# Editing a nanobody against a SnoaL-like protein

The target is a SnoaL-like domain-containing protein, possibly represented here by a single domain.

Target sequence: MTERTSAHEQVAGWVERYQAAWTSNRPEDIRALFTPEARYETRPGDPSPWLGHDGIVEGWLEARDEPADWTFTWELLGADGDTAFVQGVTTYLGDRPTYDNLWVIRFDGEGRASSFTEWFMERT

Starting nanobody: QLQLVESGGGLVQAGGSMRLSCAASGSIKYSEMGWHRQAPGKQRELVAAISQGVTTYDDSVKGRFTISRDNTKNTVYLQMNSLKVEDTAVYYCARWTNLRSEREYWGQGTQVTVSS

The predicted pose of the binder on its target:
């Protein structure tokens, strides 16, 4: 009970900070989510992952969303050790599709992600 | 908003060569970039794509076309060799980004005409 509650609180805190960075697009907010050597995969088996703070900031900013263009809802599906599985829904303004997301997050034990993999699918 | 501008098209004899360029107004380092073409009365089709470290070609152009990019110039190239009349089309540069979703961007196109 306590360990599951603590895992949910850790994930919720991280996802809230992720959404804050998603809104701000400030490099310092993005870096704070990740360990200095983190791996960010924008798809499973990503042949070109973003590596480290510099790679992650560059990739994120290249593909950034504007703040007010999106909303995000989520739930924790589960956690196993230092890995959490978050199911989310991203909704965009205009004619962009809604996306179902699965986030696979590996934590360093200090609330930062050492690995992050996105699985997203366009909702039909 | 990133813009894509194609150049290098024109008239060329069959068997000849031509190089297309696509200049982006911002960084494309982590983007998938590609060339599509549309012949009169046909649907737009993928010709070649490049993401960091991986290239893909339509079977009809393999061995004749080469996609490449220069990230310092934010530019993507399509080298077209051994051109055929059937390569005649408007060629479009495309960019895809993936971050929580997929987004695509298109240029205005450049005409390539291959005469026999």
């Amino acid at each position: 009970m306590t360990e599951r509650t603590s895992a949910h609180e850790q994930v919720a805190g991280w996802v809230e900070r992720y959404q804050a960075a998603w809104t701000s697009n400030r490099p310092e907010d993005i870096r704070a989510l990740f360990t200095p050597e983190a791996r960010y995969e924008t798809r499973p088996g990503d042949p070109s992952p973003w590596l480290g703070h510099d790679g992650i900031v560059e990739g994120w900013l290249e593909a950034r969303d504007e703040p007010a263009d999106w909303t995000f809802t989520w739930e924790l599906l589960g956690a196993d050790g230092d890995t959490a599985f978050v199911q989310g829904v991203t909704t965009y303004l205009g004619d962009r599709p809604t996306y179902d997301n699965l986030w696979v997050i590996r934590f360093d034990g200090e609330g930062r992600a050492s690995s992050f993999t996105e699985w997203f699918m366009e909702r039909t | 908003q990133l813009q894509l501008v194609e150049s290098g098209g024109g008239l060329v004899q069959a068997g000849g060569s031509m190089r297309l360029s696509c200049a982006a107004s911002g960084s494309i380092k982590y983007s998938e970039m590609g060339w599509h073409r549309q012949a009169p009365g046909k649907q737009r089709e993928l010709v070649a794509a490049i993401s960091q470290g991986v290239t893909t070609y339509d079977d009809s152009v393999k061995g004749r076309f080469t996609i490449s990019r220069d990230n310092t110039k934010n530019t993507v190239y399509l080298q077209m060799n051994s051109l055929k009349v059937e390569d005649t089309a408007v060629y479009y540069c495309a960019r895809w980004t993936n971050l929580r979703s997929e987004r695509e961007y298109w240029g205005q196109g450049t005409q390539v005409t291959v005469s026999s």

Numbering is sequential along each chain. The target site combines helices bearing Y18, W22 and E58 through A63, aromatic strand residues such as Y40, Y92, Y99 and F120, and loops carrying T42 through W50, D65 and R96. The nanobody's CDR1 meets the acidic E58 and E62, CDR2 sits beside S48, and CDR3 reaches among the aromatics.

All structures and binding effects here are computed, not measured. Each step edits the parent sequence, meaning the best design so far.

## Step 1: E102→W and R103→Y

The predicted binding call for E102→W with R103→Y in CDR3 is a loss. Binder position 102 keeps its backbone hydrogen bond to target Y99. Position 103 still lies against target R96 but gives up its salt bridge to D65. That may outweigh a new bridge from binder R95 to target E62, though neither edit is isolated.

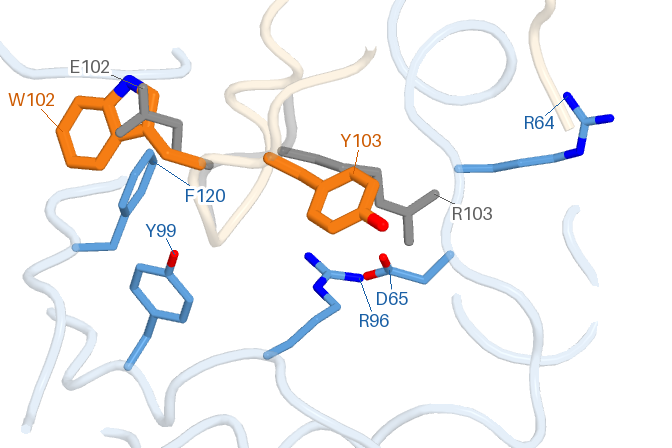
E102→W and R103→Y near target D65, R96 and Y99, with old side chains gray, new ones orange and target residues blue. Each close-up shows one of several predicted models, with close polar atoms joined by dashes; only those that persist from model to model count as bonds in the text.

## Step 2: L99→Q

The L99→Q variant scores as strongly detrimental to predicted binding. This CDR3 leucine nestles among target Y40, W50, W60 and A63, and the variant has no reliable pose. A polar amide probably suits this hydrophobic pocket poorly.

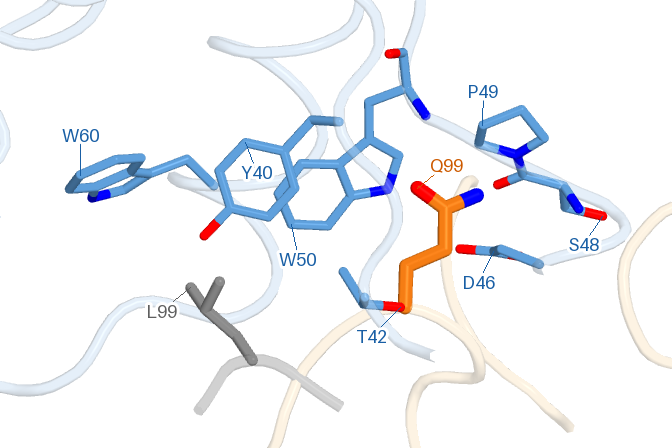
L99→Q overlaid on the parent pose, near target Y40, W50 and W60.

## Step 3: R100→Q and S101→K

Following R100→Q and S101→K in CDR3, the nanobody is predicted to bind far more weakly, and its placement is uncertain. The parent's arginine touches target W22, hydrogen-bonds to Y18 and pairs with D65, while its serine hydrogen-bonds to Y92 and R96. Losing the charge pair or crowding lysine beside target R96 could each hurt.

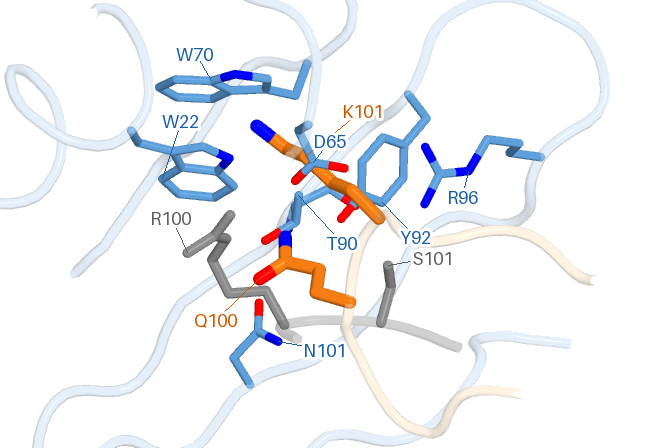
R100→Q and S101→K overlaid on the parent pose, near target W22, D65, Y92 and R96.

## Step 4: S27→R and R100→F

The computed call for S27→R with R100→F is a large loss. In CDR1, S27 hydrogen-bonds to target E62. No dependable pose shows the new contacts, but phenylalanine cannot replace the polar side-chain bonds of binder R100, a plausible contributor.

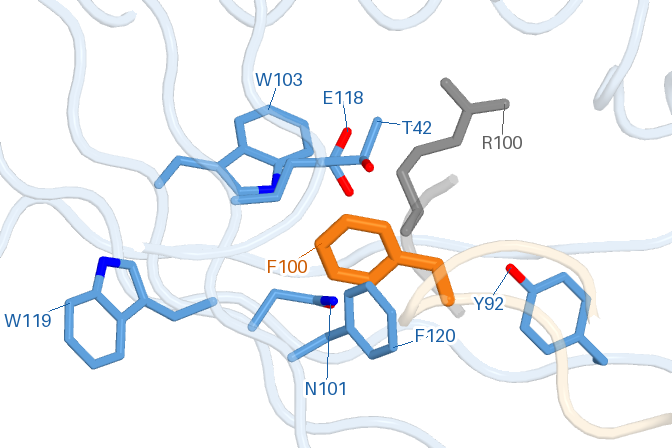
R100→F overlaid on the parent pose, near target N101, W103 and E118.

## Step 5: T97→F and S101→L

Scoring T97→F with S101→L gives a predicted verdict of severely detrimental. In CDR3, T97 rests on target A63, and S101 fits against Y92 and Y99. Both replacements are bulkier and lack a hydroxyl, so they may fit badly, but the complex is too uncertain to tell.

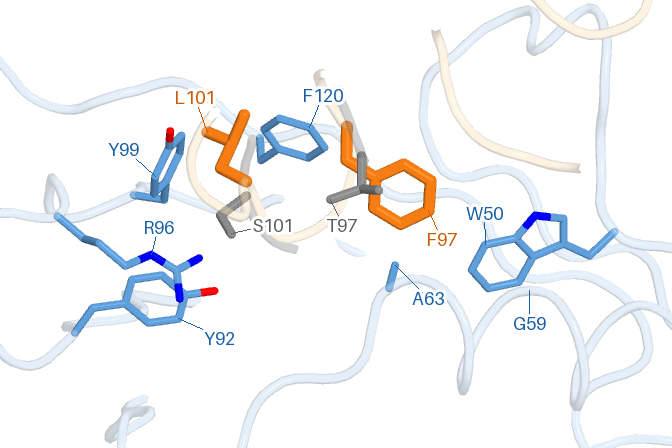
T97→F and S101→L overlaid on the parent pose, near target A63, Y92 and Y99.

## Step 6: Y30→T and S101→L

Following Y30→T and S101→L, modelled binding is far weaker, with no trustworthy pose. In CDR1, Y30 spans target W50, E58, G59 and E62 and hydrogen-bonds to E58. Threonine probably cannot cover that surface, although the leucine may also be responsible.

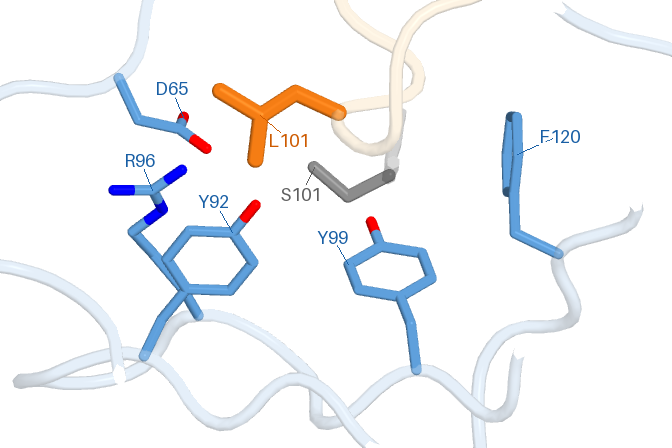
S101→L near target Y92, R96 and Y99.

## Step 7: R95→Y and R103→W

The predicted call for R95→Y with R103→W is a heavy loss. These CDR3 arginines bond to the backbone of target E62 and the carboxylate of D65, respectively. The variant cannot be placed reliably, but removing positive charge beside an acidic stretch is a possible cause.

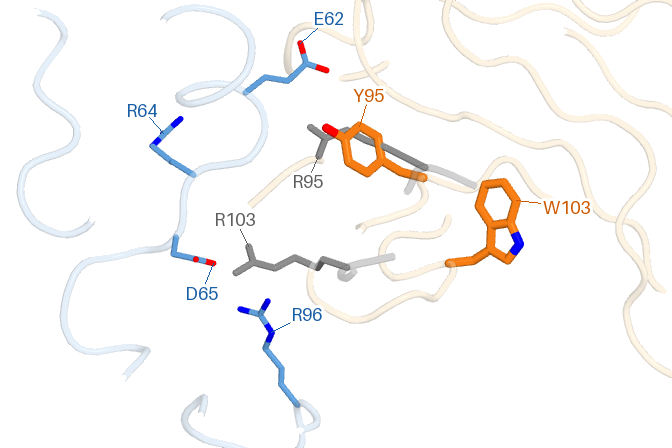
R95→Y and R103→W overlaid on the parent pose, near target E62, D65 and R96.

## Step 8: I28→R and Q52→F

The variant with I28→R and Q52→F scores as highly detrimental in the model. Binder I28 only grazes target E62, and Q52 in CDR2 leans on S48. These modest contacts do not explain the drop, and the new pose is unresolved. The starting design remains the parent sequence.

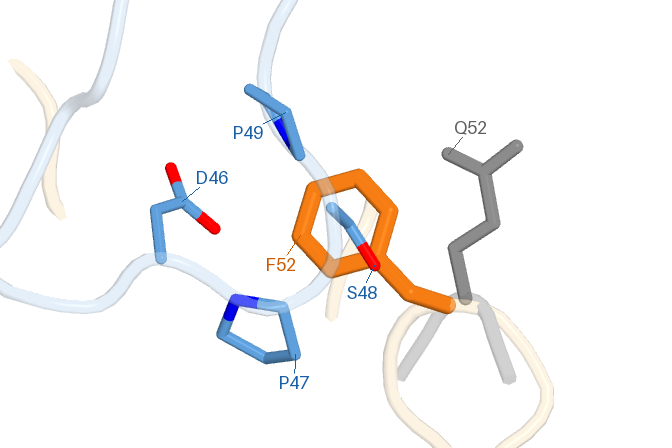
Q52→F overlaid on the parent pose, near target P47 and S48.

## Step 9: N98→Y

Following N98→Y, the nanobody is predicted to bind far more strongly. The CDR3 asparagine contacts target F120. Tyrosine keeps that contact, reaches R43 and adds a backbone hydrogen bond to T42, while binder R100 settles against target E118. The broad ring probably fills space between the target's phenylalanine and arginine, both good partners for an aromatic. This edit enters the parent sequence.

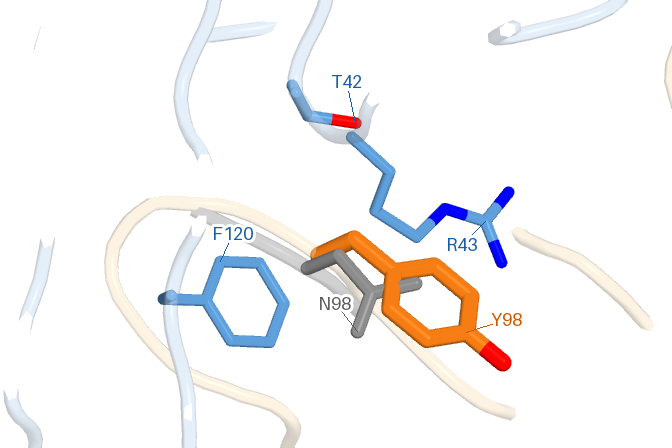
N98→Y near target T42, R43 and F120.

## Step 10: G53→E and L99→F

The computed call for G53→E with L99→F is essentially no change. Binder position 53 has no steady contact either way. F99 keeps leucine's partners and adds target R64, but binder R100 loses its packing against E118, and S101 its hydrogen bond to target Y92. The pocket seems to tolerate a larger hydrophobe. Neither edit is kept.

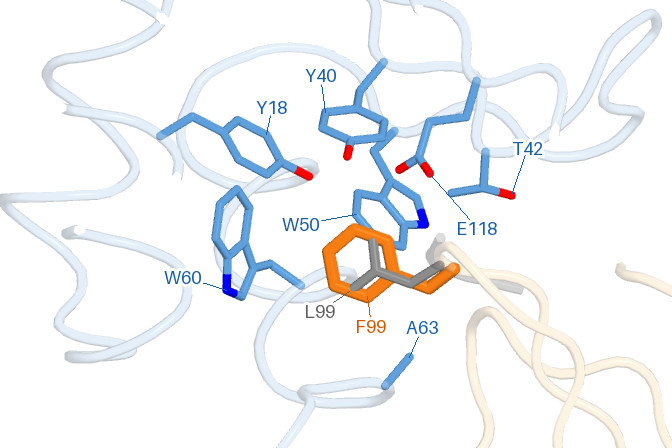
L99→F near target Y40, W50, W60 and A63.

## Step 11: K29→R and Q52→R

Scoring K29→R with Q52→R returns a strongly detrimental prediction. The pose shifts, and CDR1 position 29 loses its salt bridge to target E58 and its backbone hydrogen bond to E62. Binder position 52 leaves target S48 and approaches R43, where like charges may repel.

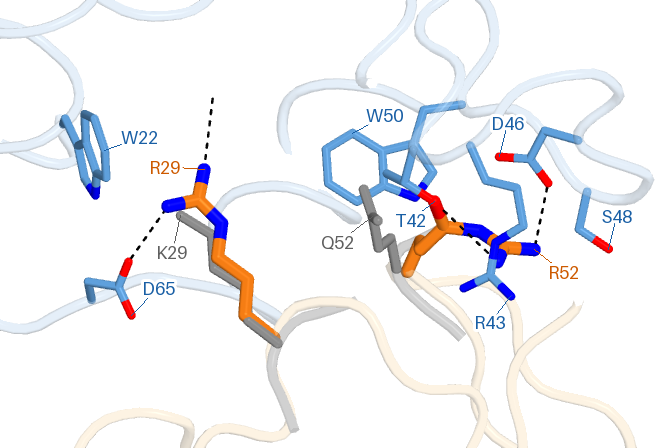
K29→R and Q52→R with the old binder overlaid on the new pose, near target R43, D46 and S48.

## Step 12: R100→D

Following R100→D, expected binding is far weaker, and no credible pose emerges. This single edit isolates the binder's arginine. Aspartate is probably too short to reach target Y18 and W22, and it brings negative charge toward D65 and E118.

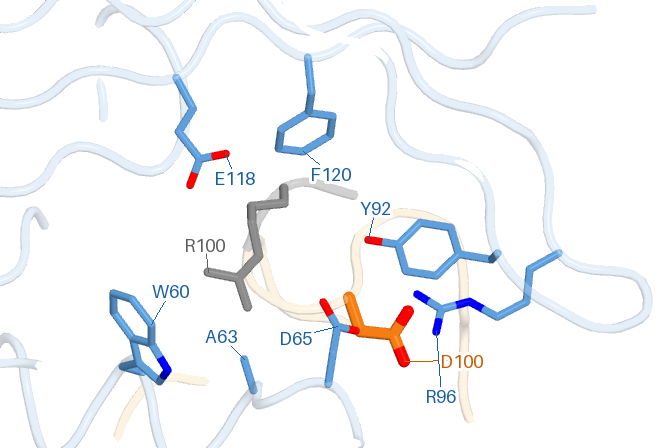
R100→D overlaid on the parent pose, near target D65 and E118.

## Step 13: S27→Y and Y98→P

The predicted call for S27→Y with Y98→P is a large loss. The edits remove the serine bonded to target E62 and the ring lying against R43 and F120. Proline may also distort CDR3, though the variant's geometry is uncertain.

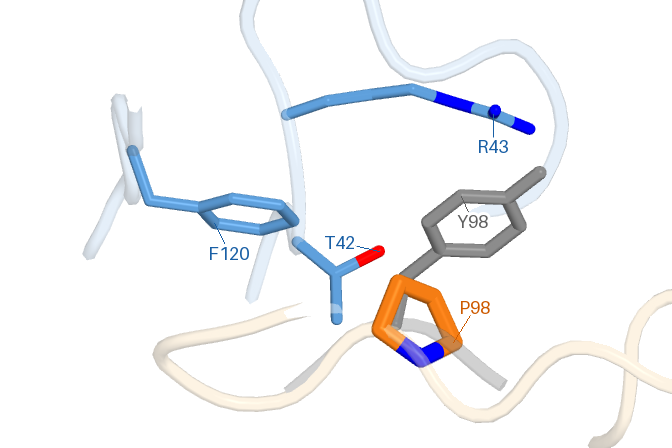
Y98→P near target T42, R43 and F120.

## Step 14: S51→Y and W96→T

The variant with S51→Y and W96→T scores as beneficial to predicted binding. CDR2 position 51 goes from brushing target S48 to brushing R43, and CDR3 position 96 has no steady contact before or after. Binder Y98 and E102 lose their packing against target R43 and F120, respectively, so the contacts do not explain the gain. Both edits join the parent sequence.

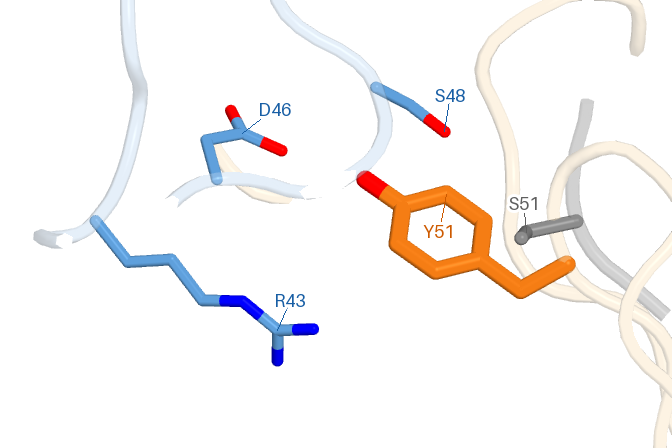
S51→Y near target R43, D46 and S48.

## Step 15: Q52→G and E102→P

Following Q52→G and E102→P, modelled binding is stronger. Proline trades a backbone hydrogen bond to target Y99 for packing against Y99 and F120. Glycine only skims target P47 and S48, but neighbouring binder Y51 now lies against R43 and P47 and hydrogen-bonds to D46. Glycine may make room for that tyrosine, and proline may suit the aromatic surface. Both edits carry forward.

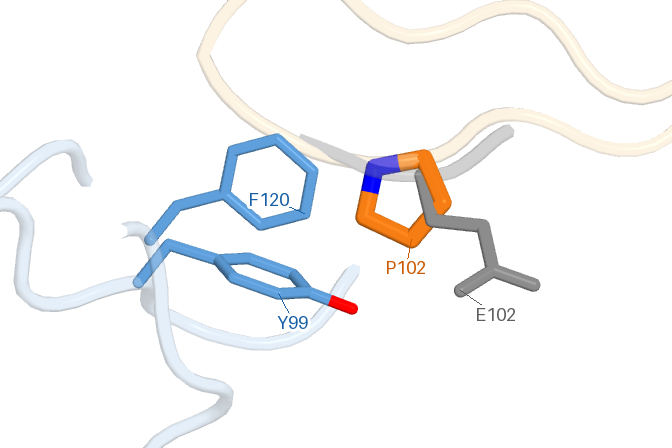
E102→P near target Y99 and F120.

## Step 16: G52→R and R103→A

The computed call for G52→R with R103→A is a steep loss, without a reliable pose. Arginine may crowd the target loop at P47 and S48, while alanine would likely forfeit the packing against target R96.

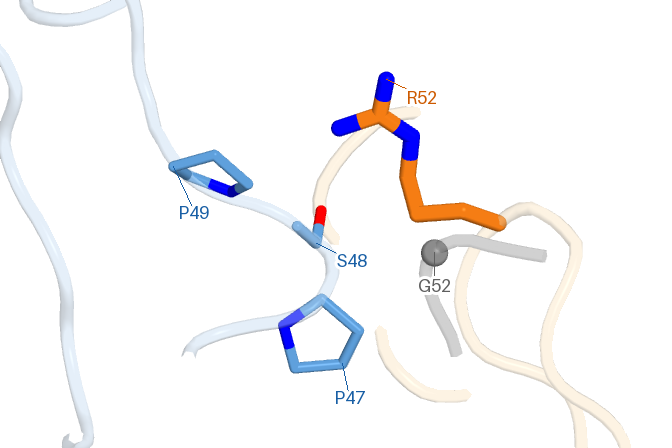
G52→R overlaid on the parent pose, near target P47, S48 and P49.

## Step 17: R95→Y and Y98→P

Scoring R95→Y with Y98→P gives a predicted verdict of strongly detrimental. Binder position 95 loses its hydrogen bond to the backbone of target E62. P98 contacts target T42 but no longer reaches R43 or F120, and binder L99 parts from W60. New hydrogen bonds to target T42 and R64 apparently do not compensate.

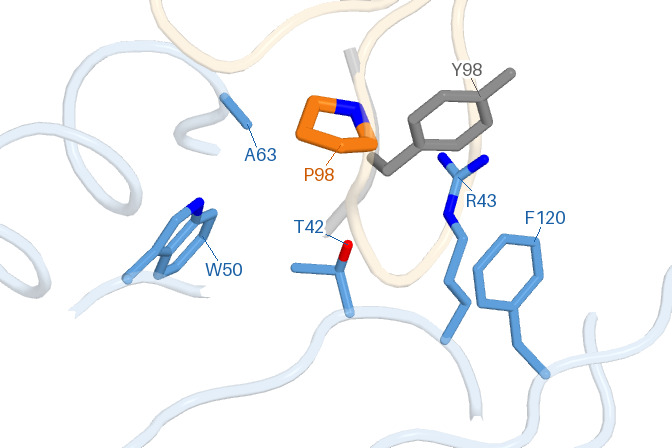
Y98→P near target T42, R43 and F120.

## What this target wants from a binder

The best design comes from step 15 and carries S51→Y, Q52→G, W96→T, N98→Y and E102→P. Its predicted binding is far better than the start's, with a confidently modelled interface.

Final sequence: QLQLVESGGGLVQAGGSMRLSCAASGSIKYSEMGWHRQAPGKQRELVAAIYGGVTTYDDSVKGRFTISRDNTKNTVYLQMNSLKVEDTAVYYCARTTYLRSPREYWGQGTQVTVSS

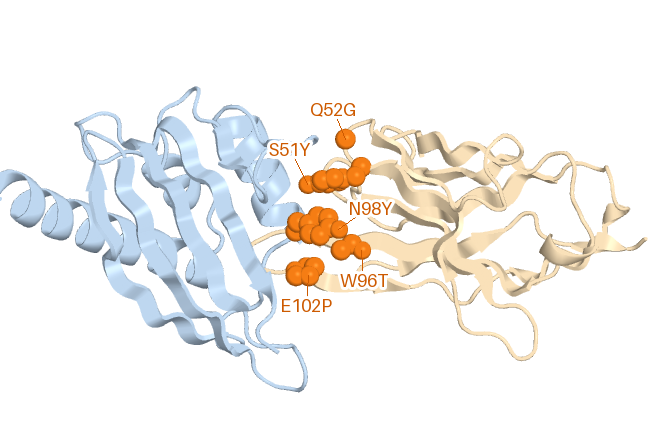
The final complex, with the target pale blue, the binder pale orange and side chains that differ from the start as orange spheres.

The predictions favor an interface built on three adjacent CDR3 residues, each supported by a single edit. Binder position 98 does best with tyrosine against target T42, R43 and F120. Position 99 calls for a hydrophobe, leucine or phenylalanine, among target Y40, W50 and W60. Position 100 favors arginine reaching target Y18, W22 and D65.

Paired edits give less certain support for tyrosine at binder position 51, glycine at 52, threonine at 96 and proline at 102. They also favor keeping small hydroxyl side chains at 97 and 101, arginines at 95 and 103, and the CDR1 residues S27, K29 and Y30 against the target's acidic helix.

The predictions disfavor a polar residue at binder position 99 and loss of the arginine at 100. Proline at 98 and bulky replacements at 52 or 101 also look worth avoiding, though each appears only alongside another edit.